# Editing a minibinder against a PilZ domain-containing protein

An exposed strand offers backbone groups that a partner can pair with, but only by displacing water, and the side chains around it must be accommodated too. At this site on a PilZ domain-containing protein from Gammaproteobacteria, such a strand lay beside helical and loop surfaces that mixed aromatic, polar and charged groups. All structures and binding effects described here were computed, not measured.

Target sequence: MNMKAVKPQFASPYLKVEATALEGSGTYALAGNHITPRGVCVNCNEEEITSLHGSSNFETQPKFPILLISLDLGFRSGEVVQLETQAQIQSIRRVSQQEFEVYMSFNDMVQDGYRHIARYIVDRDGDTE

Starting binder sequence: MRRRRFVFRFTEQSEAIRAFFYFLRIIREEARRRGDDDDDDVTLELIPDSENGVWYIILEIFQ

Backbone model:
Amino acid sequence: MNMKAVKPQFASPYLKVEATALEGSGTYALAGNHITPRGVCVNCNEEEITSLHGSSNFETQPKFPILLISLDLGFRSGEVVQLETQAQIQSIRRVSQQEFEVYMSFNDMVQDGYRHIARYIVDRDGDTE
Amino acid sequence: MRRRRFVFRFTEQSEAIRAFFYFLRIIREEARRRGDDDDDDVTLELIPDSENGVWYIILEIFQ
């Protein structure tokens, strides 16, 4: 029995995402299942989507609230790059009981942020081949 | 196998949000009635469309 002697290679789509509502209280630790230069998709439960869709003052314009998010980009080298950006929720999708996908687009990402995301995607693609 | 898709439009956010959680409740109650607690053949999506001033709910049932 040597399961602990073999480090599973998790160059997985999992990525740590912390999300904070700008007008609320609370920070949520979420699992990112997909990332592109335009945005990130996270897994949520029902309690989290209830908190993340924010206040009811969206009545004048169809938009979800803007969140402050922190992304931990973990590279195969062991390097971790933490990026902070504003993100706009674009959709909430129920996929099963208590399993939701929330897609968020990045707002005002700093220029180096896009470079790190591109580098992370390339690092991940090399691992999946 | 057959996929059924229903699209609902709302001009008021409060109505869209209320409908979304109402659909979640209905889906959950139907799953309990059938004894299928892990109902993953139904998707429900809430999407704002700022350009057209509407909210969409897309319900898909895959059988």

In the starting model, the second strand of the 63-residue binder paired with the target's backbone at Ile92 and Arg94. The binder's helix lay against target Ile49, His53 and Phe100, while its Pro48 and Trp55 met the target loop from Pro62 to Phe64. Each trial was built on, and compared with, the best design so far, called the template.

## Trial 1: Positions 24 and 37

With asparagine in place of Leu24 and arginine in place of Asp37, predicted contact with the target weakened greatly. Leu24, on the binder's helix, had rested against target Arg94 and Phe100. Asn24 still reached Phe100 and hydrogen-bonded to Arg94, while loop position 37 only grazed target Gln97 with either side chain. Binder Phe21 moved from target His53 toward Glu46 and Phe100, and binder Glu45 lost target Ser91. A polar amide may have been a poor substitute for leucine beside an aromatic ring, though the edits were not separated. Neither was kept.

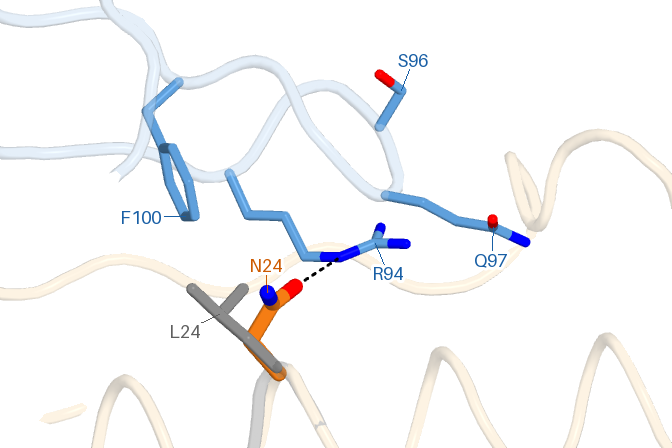
Asparagine in place of Leu24 near target Arg94 and Phe100, with the old binder laid onto the new pose, the old side chain gray, the new one orange and target residues blue. These views use one predicted model apiece and draw its polar contacts as dashes; only those that persist from model to model count as bonds in the text.

## Trial 2: Position 21

Our calculations indicated that tyrosine in place of Phe21 favored complex formation. The phenylalanine, on the binder's helix, had lain against target Ile49 and His53. Tyrosine kept a ring against His53, touched Glu46, and hydrogen-bonded to Thr50 and His53. This partly polar patch apparently suited a ring with a hydroxyl at its tip. Tyr21 entered the template.

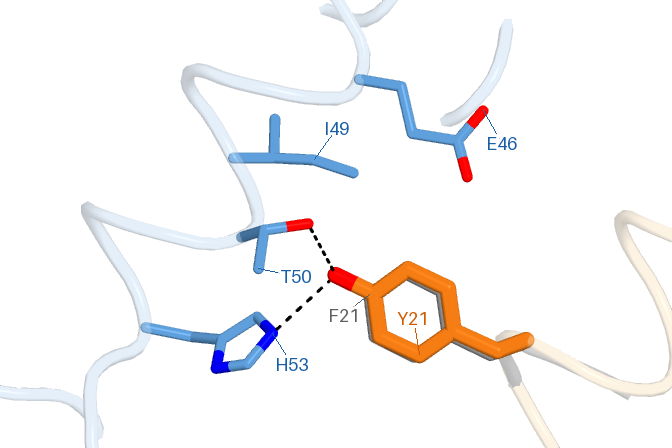
Tyrosine in place of Phe21, with target Glu46, Ile49, Thr50 and His53.

## Trial 3: Position 46

The variant with proline in place of Leu46 was predicted to bind far more weakly than the template. Leu46, in the binder's second strand, had set its side chain against target Phe64 and hydrogen-bonded backbone to backbone with target Ile92. The variant could not be placed reliably on the target, so its contacts were unknown. Proline lacks a backbone NH and fits poorly within a sheet, which probably disrupted the pairing. Leucine stayed.

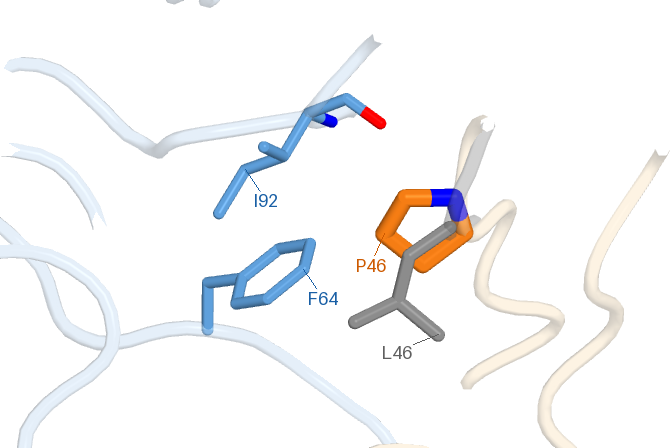
Proline in place of Leu46 near target Phe64 and Ile92, with the variant laid onto the template's pose.

## Trial 4: Position 54

With asparagine in place of Val54, the modelled complex seemed more loosely bound. Val54, in the binder's third strand, had only brushed target Pro62, and asparagine made no consistent contact. The binder shifted, bringing its Ser14 and Ile17 against the Pro62 loop but breaking the hydrogen bonds from its Tyr21 to target Thr50 and its Glu45 to target Ser91. Valine favors strands more than asparagine does, so the cost may have arisen within the binder's fold. The edit was dropped.

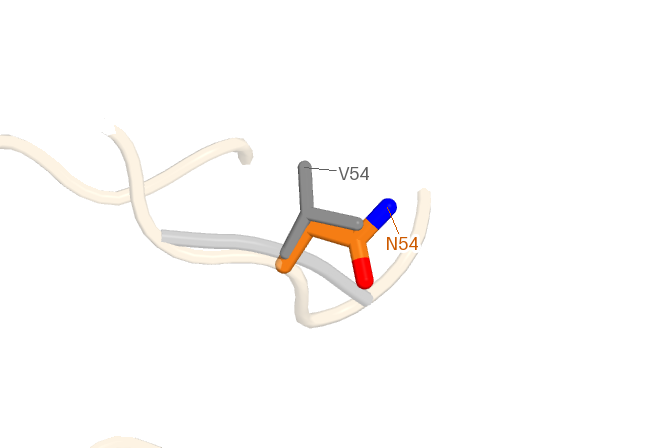
Asparagine in place of Val54, with the old binder laid onto the new pose and no target residue near enough to draw.

## Trial 5: Position 49

When glutamate was put in place of Asp49, computed contact with the target weakened. Asp49, at the end of the binder's second strand, had skimmed target Pro62, whereas glutamate found no lasting partner. Again the binder settled differently, with its Ser14 and Ile17 against the Pro62 loop. Its Ile17 left target His53, Phe20 left target Phe100, and Tyr21 lost its bond to target Thr50. The contacts did not explain why one extra methylene moved the binder. Asp49 was retained.

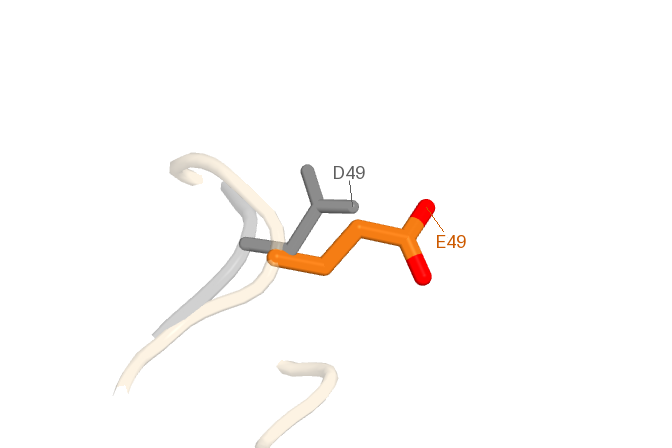
Glutamate in place of Asp49, with the old binder laid onto the new pose and no target residue within drawing range.

## Trial 6: Position 13

The calculations indicated that glycine in place of Gln13 favored binding. In the template, this glutamine near the start of the helix had made only glancing contact with target His53, Ser55, Asn57 and Lys63. Glycine itself merely grazed target Phe58, but binder Ser14 gained a hydrogen bond to target Glu59, and binder Ile17 traded His53 for Phe58. Removing a side chain that did little may have let its neighbors fit more closely. Gly13 was carried forward.

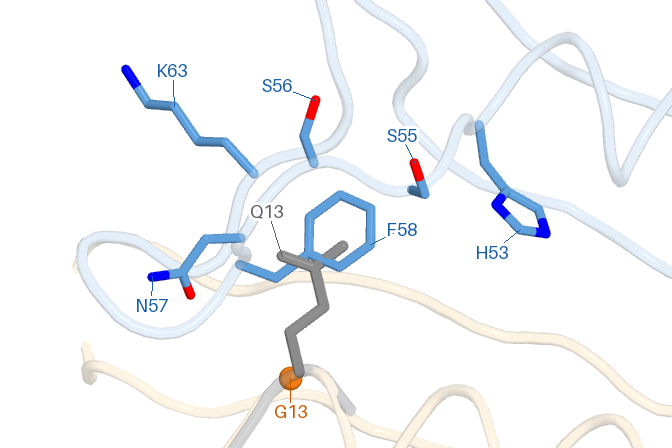
Glycine in place of Gln13, with target His53, Ser55, Asn57, Phe58 and Lys63.

## Trial 7: Position 40

Set against the template, the variant with proline in place of Asp40 was expected to bind about equally well. This binder loop position went from faint contact with target Val95 to faint contact with target Arg94. Unlike position 46, it supplied no strand pairing, which probably explained why proline was tolerated. The template stood.

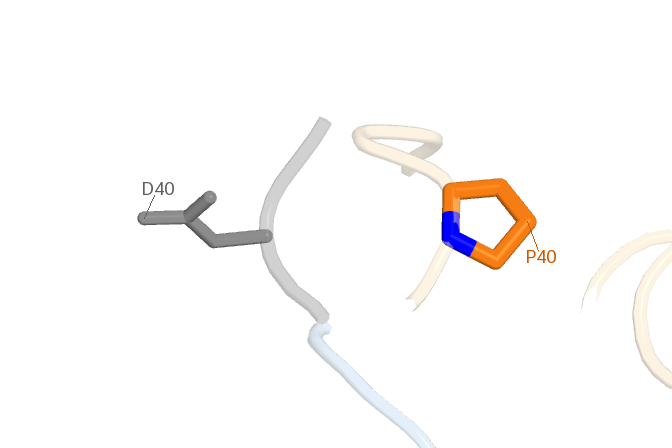
Proline in place of Asp40, with the old binder laid onto the new pose and no target residue close enough to show.

## Trial 8: Position 14

With arginine in place of Ser14, the predicted complex seemed about as tightly bound. On the binder's helix, a hydrogen bond to target Glu59 became a salt bridge with the same residue. The attraction may have been offset by the cost of ordering a long side chain and stripping water from the charges. Ser14 remained.

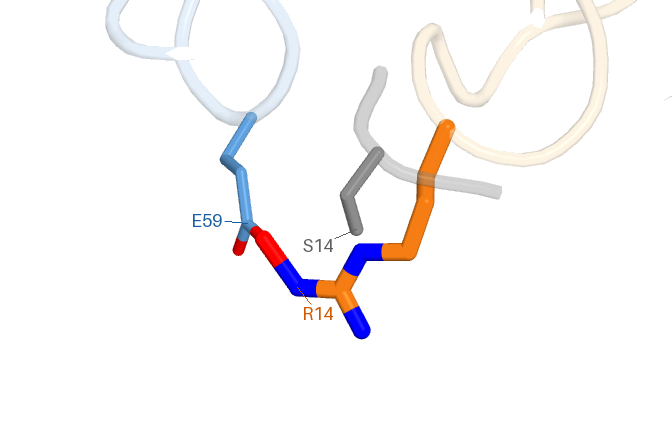
Arginine in place of Ser14, with target Glu59.

## Trial 9: Position 53

When asparagine stood in place of Gly53, modelled contact with the target stayed about as strong. Glycine, at the start of the binder's third strand, had scarcely reached target Pro62, and asparagine lay against it. A small polar group on a proline ring presumably buried too little to matter. The edit was not adopted.

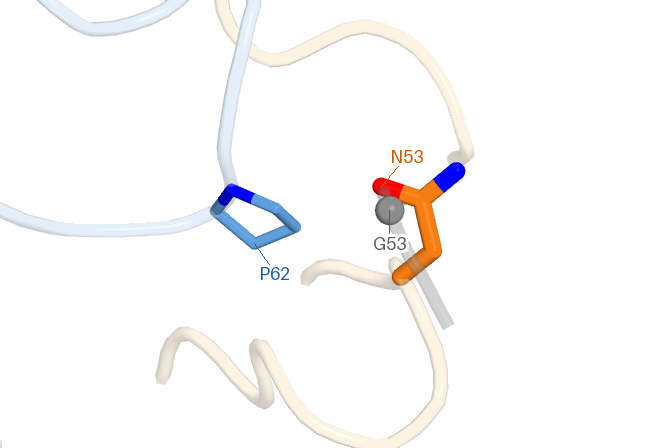
Asparagine in place of Gly53, with target Pro62.

## Trial 10: Positions 21 and 46

Our calculations indicated that asparagine in place of Tyr21, together with phenylalanine in place of Leu46, disfavored complex formation. Asn21 held no regular contact, giving up tyrosine's bonds to target Thr50 and His53 and its ring contact with His53. Phe46 preserved the pairing with target Ile92 and reached Phe58 as well as Phe64. Binder Gly13 and Ser50 gained backbone bonds to the target, while binder Ser14 lost Glu59 and Phe20 lost Ile92. Asparagine was probably too short to do tyrosine's work, but the effect of Phe46 alone was unknown. Both edits were discarded.

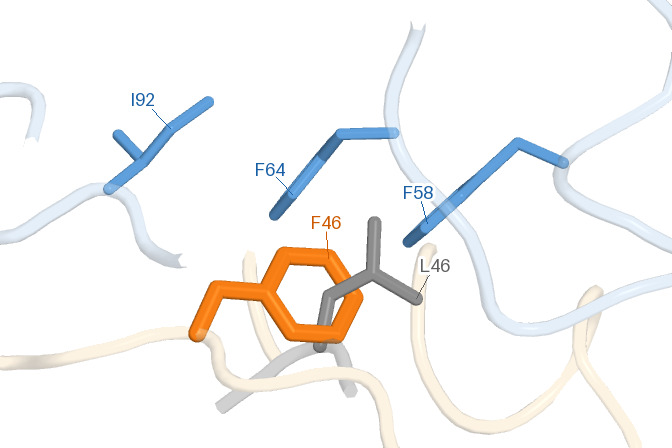
Phenylalanine in place of Leu46, with target Phe58, Phe64 and Ile92.

## Trial 11: Position 45

Compared with the template, the variant with leucine in place of Glu45 was predicted to bind more weakly. From the binder's second strand, glutamate had hydrogen-bonded to target Ser91 and lain along both Ser91 and Arg93. Leucine retained only the Arg93 contact. This polar face of the target strand seemed to prefer a hydrogen-bond acceptor, perhaps helped by a negative charge near the arginine. Glu45 was kept.

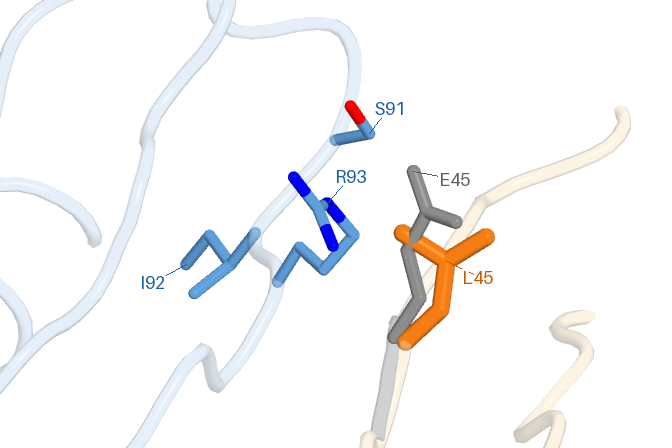
Leucine in place of Glu45, with target Ser91, Ile92 and Arg93.

## Trial 12: Positions 20 and 38

With isoleucine in place of Phe20 and threonine in place of Asp38, the computed complex seemed far more loosely bound. Phe20 had extended from the binder's helix to target Ile92 and Phe100, and isoleucine held neither. Neighboring Tyr21 also lost its hold on target Thr50 and His53. Loop position 38 stayed at the fringe of target Ser96 and Gln97. The contacts pointed to the missing ring as the likelier cause, although no variant isolated it. The template was unchanged.

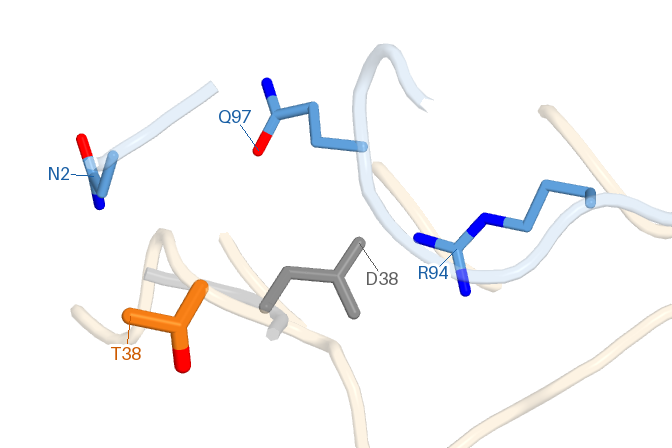
Threonine in place of Asp38, with target Asn2, Arg94 and Gln97.

## Trial 13: Positions 39 and 46

When asparagine was put in place of Asp39 and isoleucine in place of Leu46, predicted contact with the target strengthened. In the template, loop residue Asp39 had only skirted the target from Arg94 to Gln97. Asn39 lay against Arg94 and hydrogen-bonded to it through both backbone and side chain. Ile46 kept the strand pairing and the Phe64 contact while adding side-chain contact with target Ile92, and binder Ile17 also reached Phe64. A better-seated loop and a strand-favoring branched residue were both plausible contributors, and their shares could not be told apart. Both entered the template.

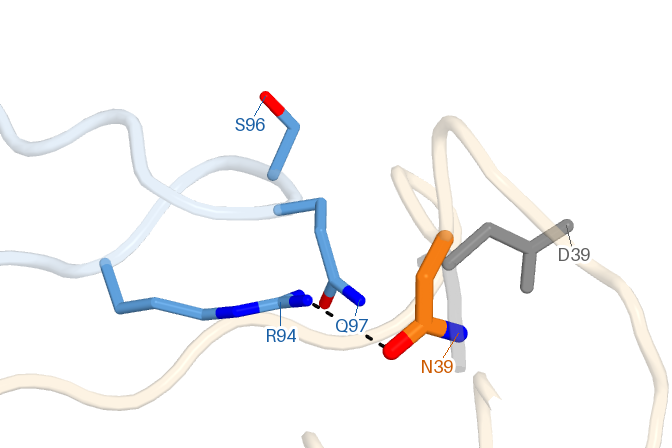
Asparagine in place of Asp39, with target Arg94, Ser96 and Gln97.

## Trial 14: Position 47

The calculations indicated that alanine in place of Ile47 was roughly neutral toward complex formation. Isoleucine, in the binder's second strand, had lightly touched target Gln90 and Ser91, and alanine sat against Ser91. Hydrophobic bulk apparently added little beside these polar residues. Ile47 stayed.

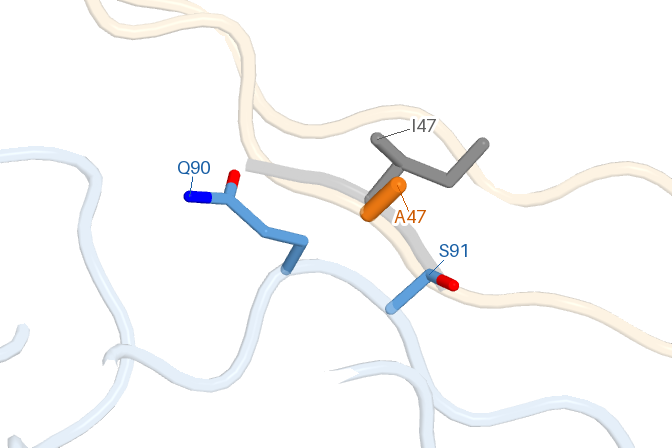
Alanine in place of Ile47, with target Gln90 and Ser91.

## Trial 15: Positions 37 and 44

The variant with asparagine in place of Asp37 and valine in place of Leu44 was expected to bind much as the template did. Loop position 37 remained marginal to target Gln97. Strand position 44 paired with target Arg94 through its backbone, which valine could supply as readily as leucine. Neither edit was taken up.

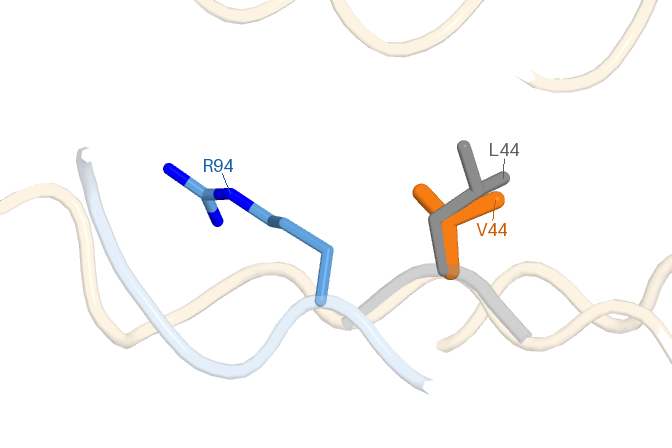
Valine in place of Leu44, with target Arg94.

## Trial 16: Positions 28 and 44

With leucine in place of Arg28 and glutamate in place of Leu44, the modelled complex seemed much more loosely bound. Arg28, on the binder's helix, had formed a salt bridge with target Glu46, whereas leucine only brushed target Arg94. Glu44 kept the backbone pairing and added a salt bridge to Arg94. Binder Ser14 and Ile46 gained target Phe58, but Ile17 lost Phe64, Phe20 lost Ile92 and Tyr21 lost Thr50. Removing the original ion pair may have unseated the helix, or a charge at position 44 may have disturbed the packing. Both edits were set aside.

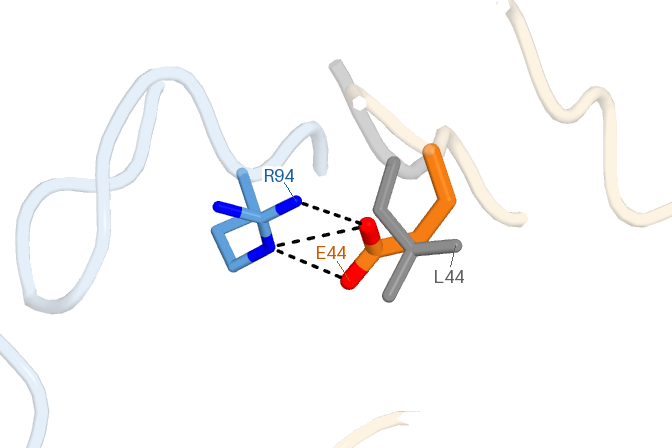
Glutamate in place of Leu44, with target Arg94.

## Trial 17: Position 55

When glutamate was put in place of Trp55, computed contact with the target weakened sharply. From the binder's third strand, tryptophan had covered target Phe58, Pro62, Lys63 and Phe64. Glutamate hardly reached Pro62 and Lys63, and binder Pro48 and Ser50 also lost contacts with that loop. The broad indole ring probably held this cluster together in a way that a smaller, charged group could not. Trp55 was retained.

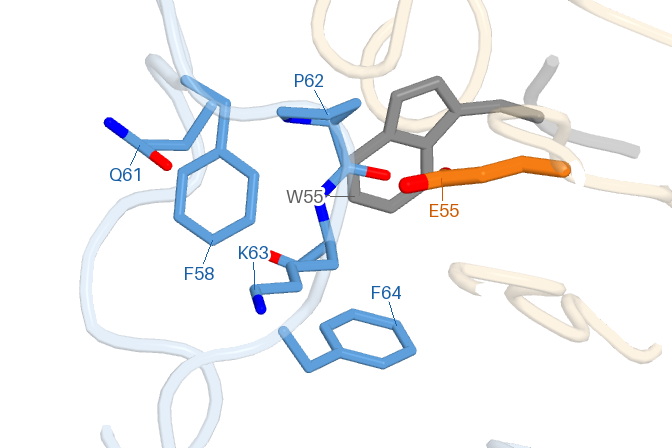
Glutamate in place of Trp55, with target Phe58, Gln61, Pro62, Lys63 and Phe64.

## The resulting design

The best design overall came from trial 13. It carried glycine in place of Gln13, tyrosine in place of Phe21, asparagine in place of Asp39 and isoleucine in place of Leu46. It was predicted to bind far better than the starting design, and its interface was modelled with confidence.

Final binder sequence: MRRRRFVFRFTEGSEAIRAFYYFLRIIREEARRRGDDDNDDVTLEIIPDSENGVWYIILEIFQ

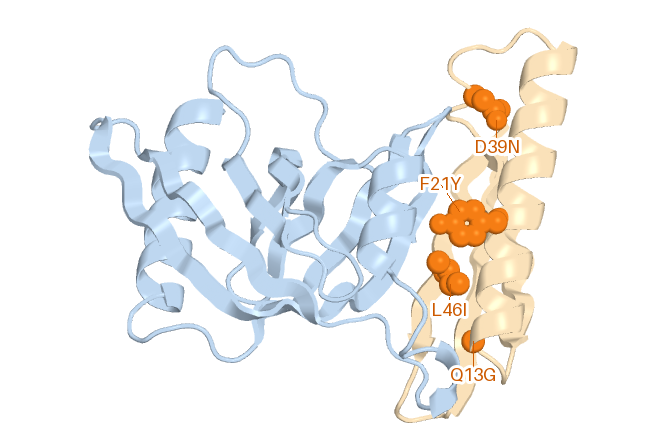
The whole final complex, with the target pale blue, the binder pale orange and side chains that differ from the start as orange spheres.

## What this target wants from a binder

The predictions favored an unbroken binder strand, paired with target Arg94 and Ile92 through positions 44 and 46. Leucine or valine served at 44, and position 46 suited a hydrophobic side chain against target Phe64. Glutamate at 45 matched the polar Ser91 and Arg93. Beside the strand, the models favored tryptophan at 55, with Pro48, over the target's Pro62 to Phe64 loop.

On the binder's helix, they favored tyrosine at 21 for target Thr50 and His53, and glycine over glutamine at 13, with Ile17 against target Phe58. Evidence from paired edits alone supported an aromatic ring at 20, leucine at 24, arginine at 28 opposite target Glu46, and asparagine at 39 combined with isoleucine at 46.

The predictions argued against proline in the paired strand, smaller polar replacements for the interface rings, and leucine at 45. Even the peripheral Asp49 and Val54 were best left alone, since edits there moved the whole binder. A new hydrogen bond or salt bridge did not ensure a predicted gain, particularly when existing packing was lost alongside it.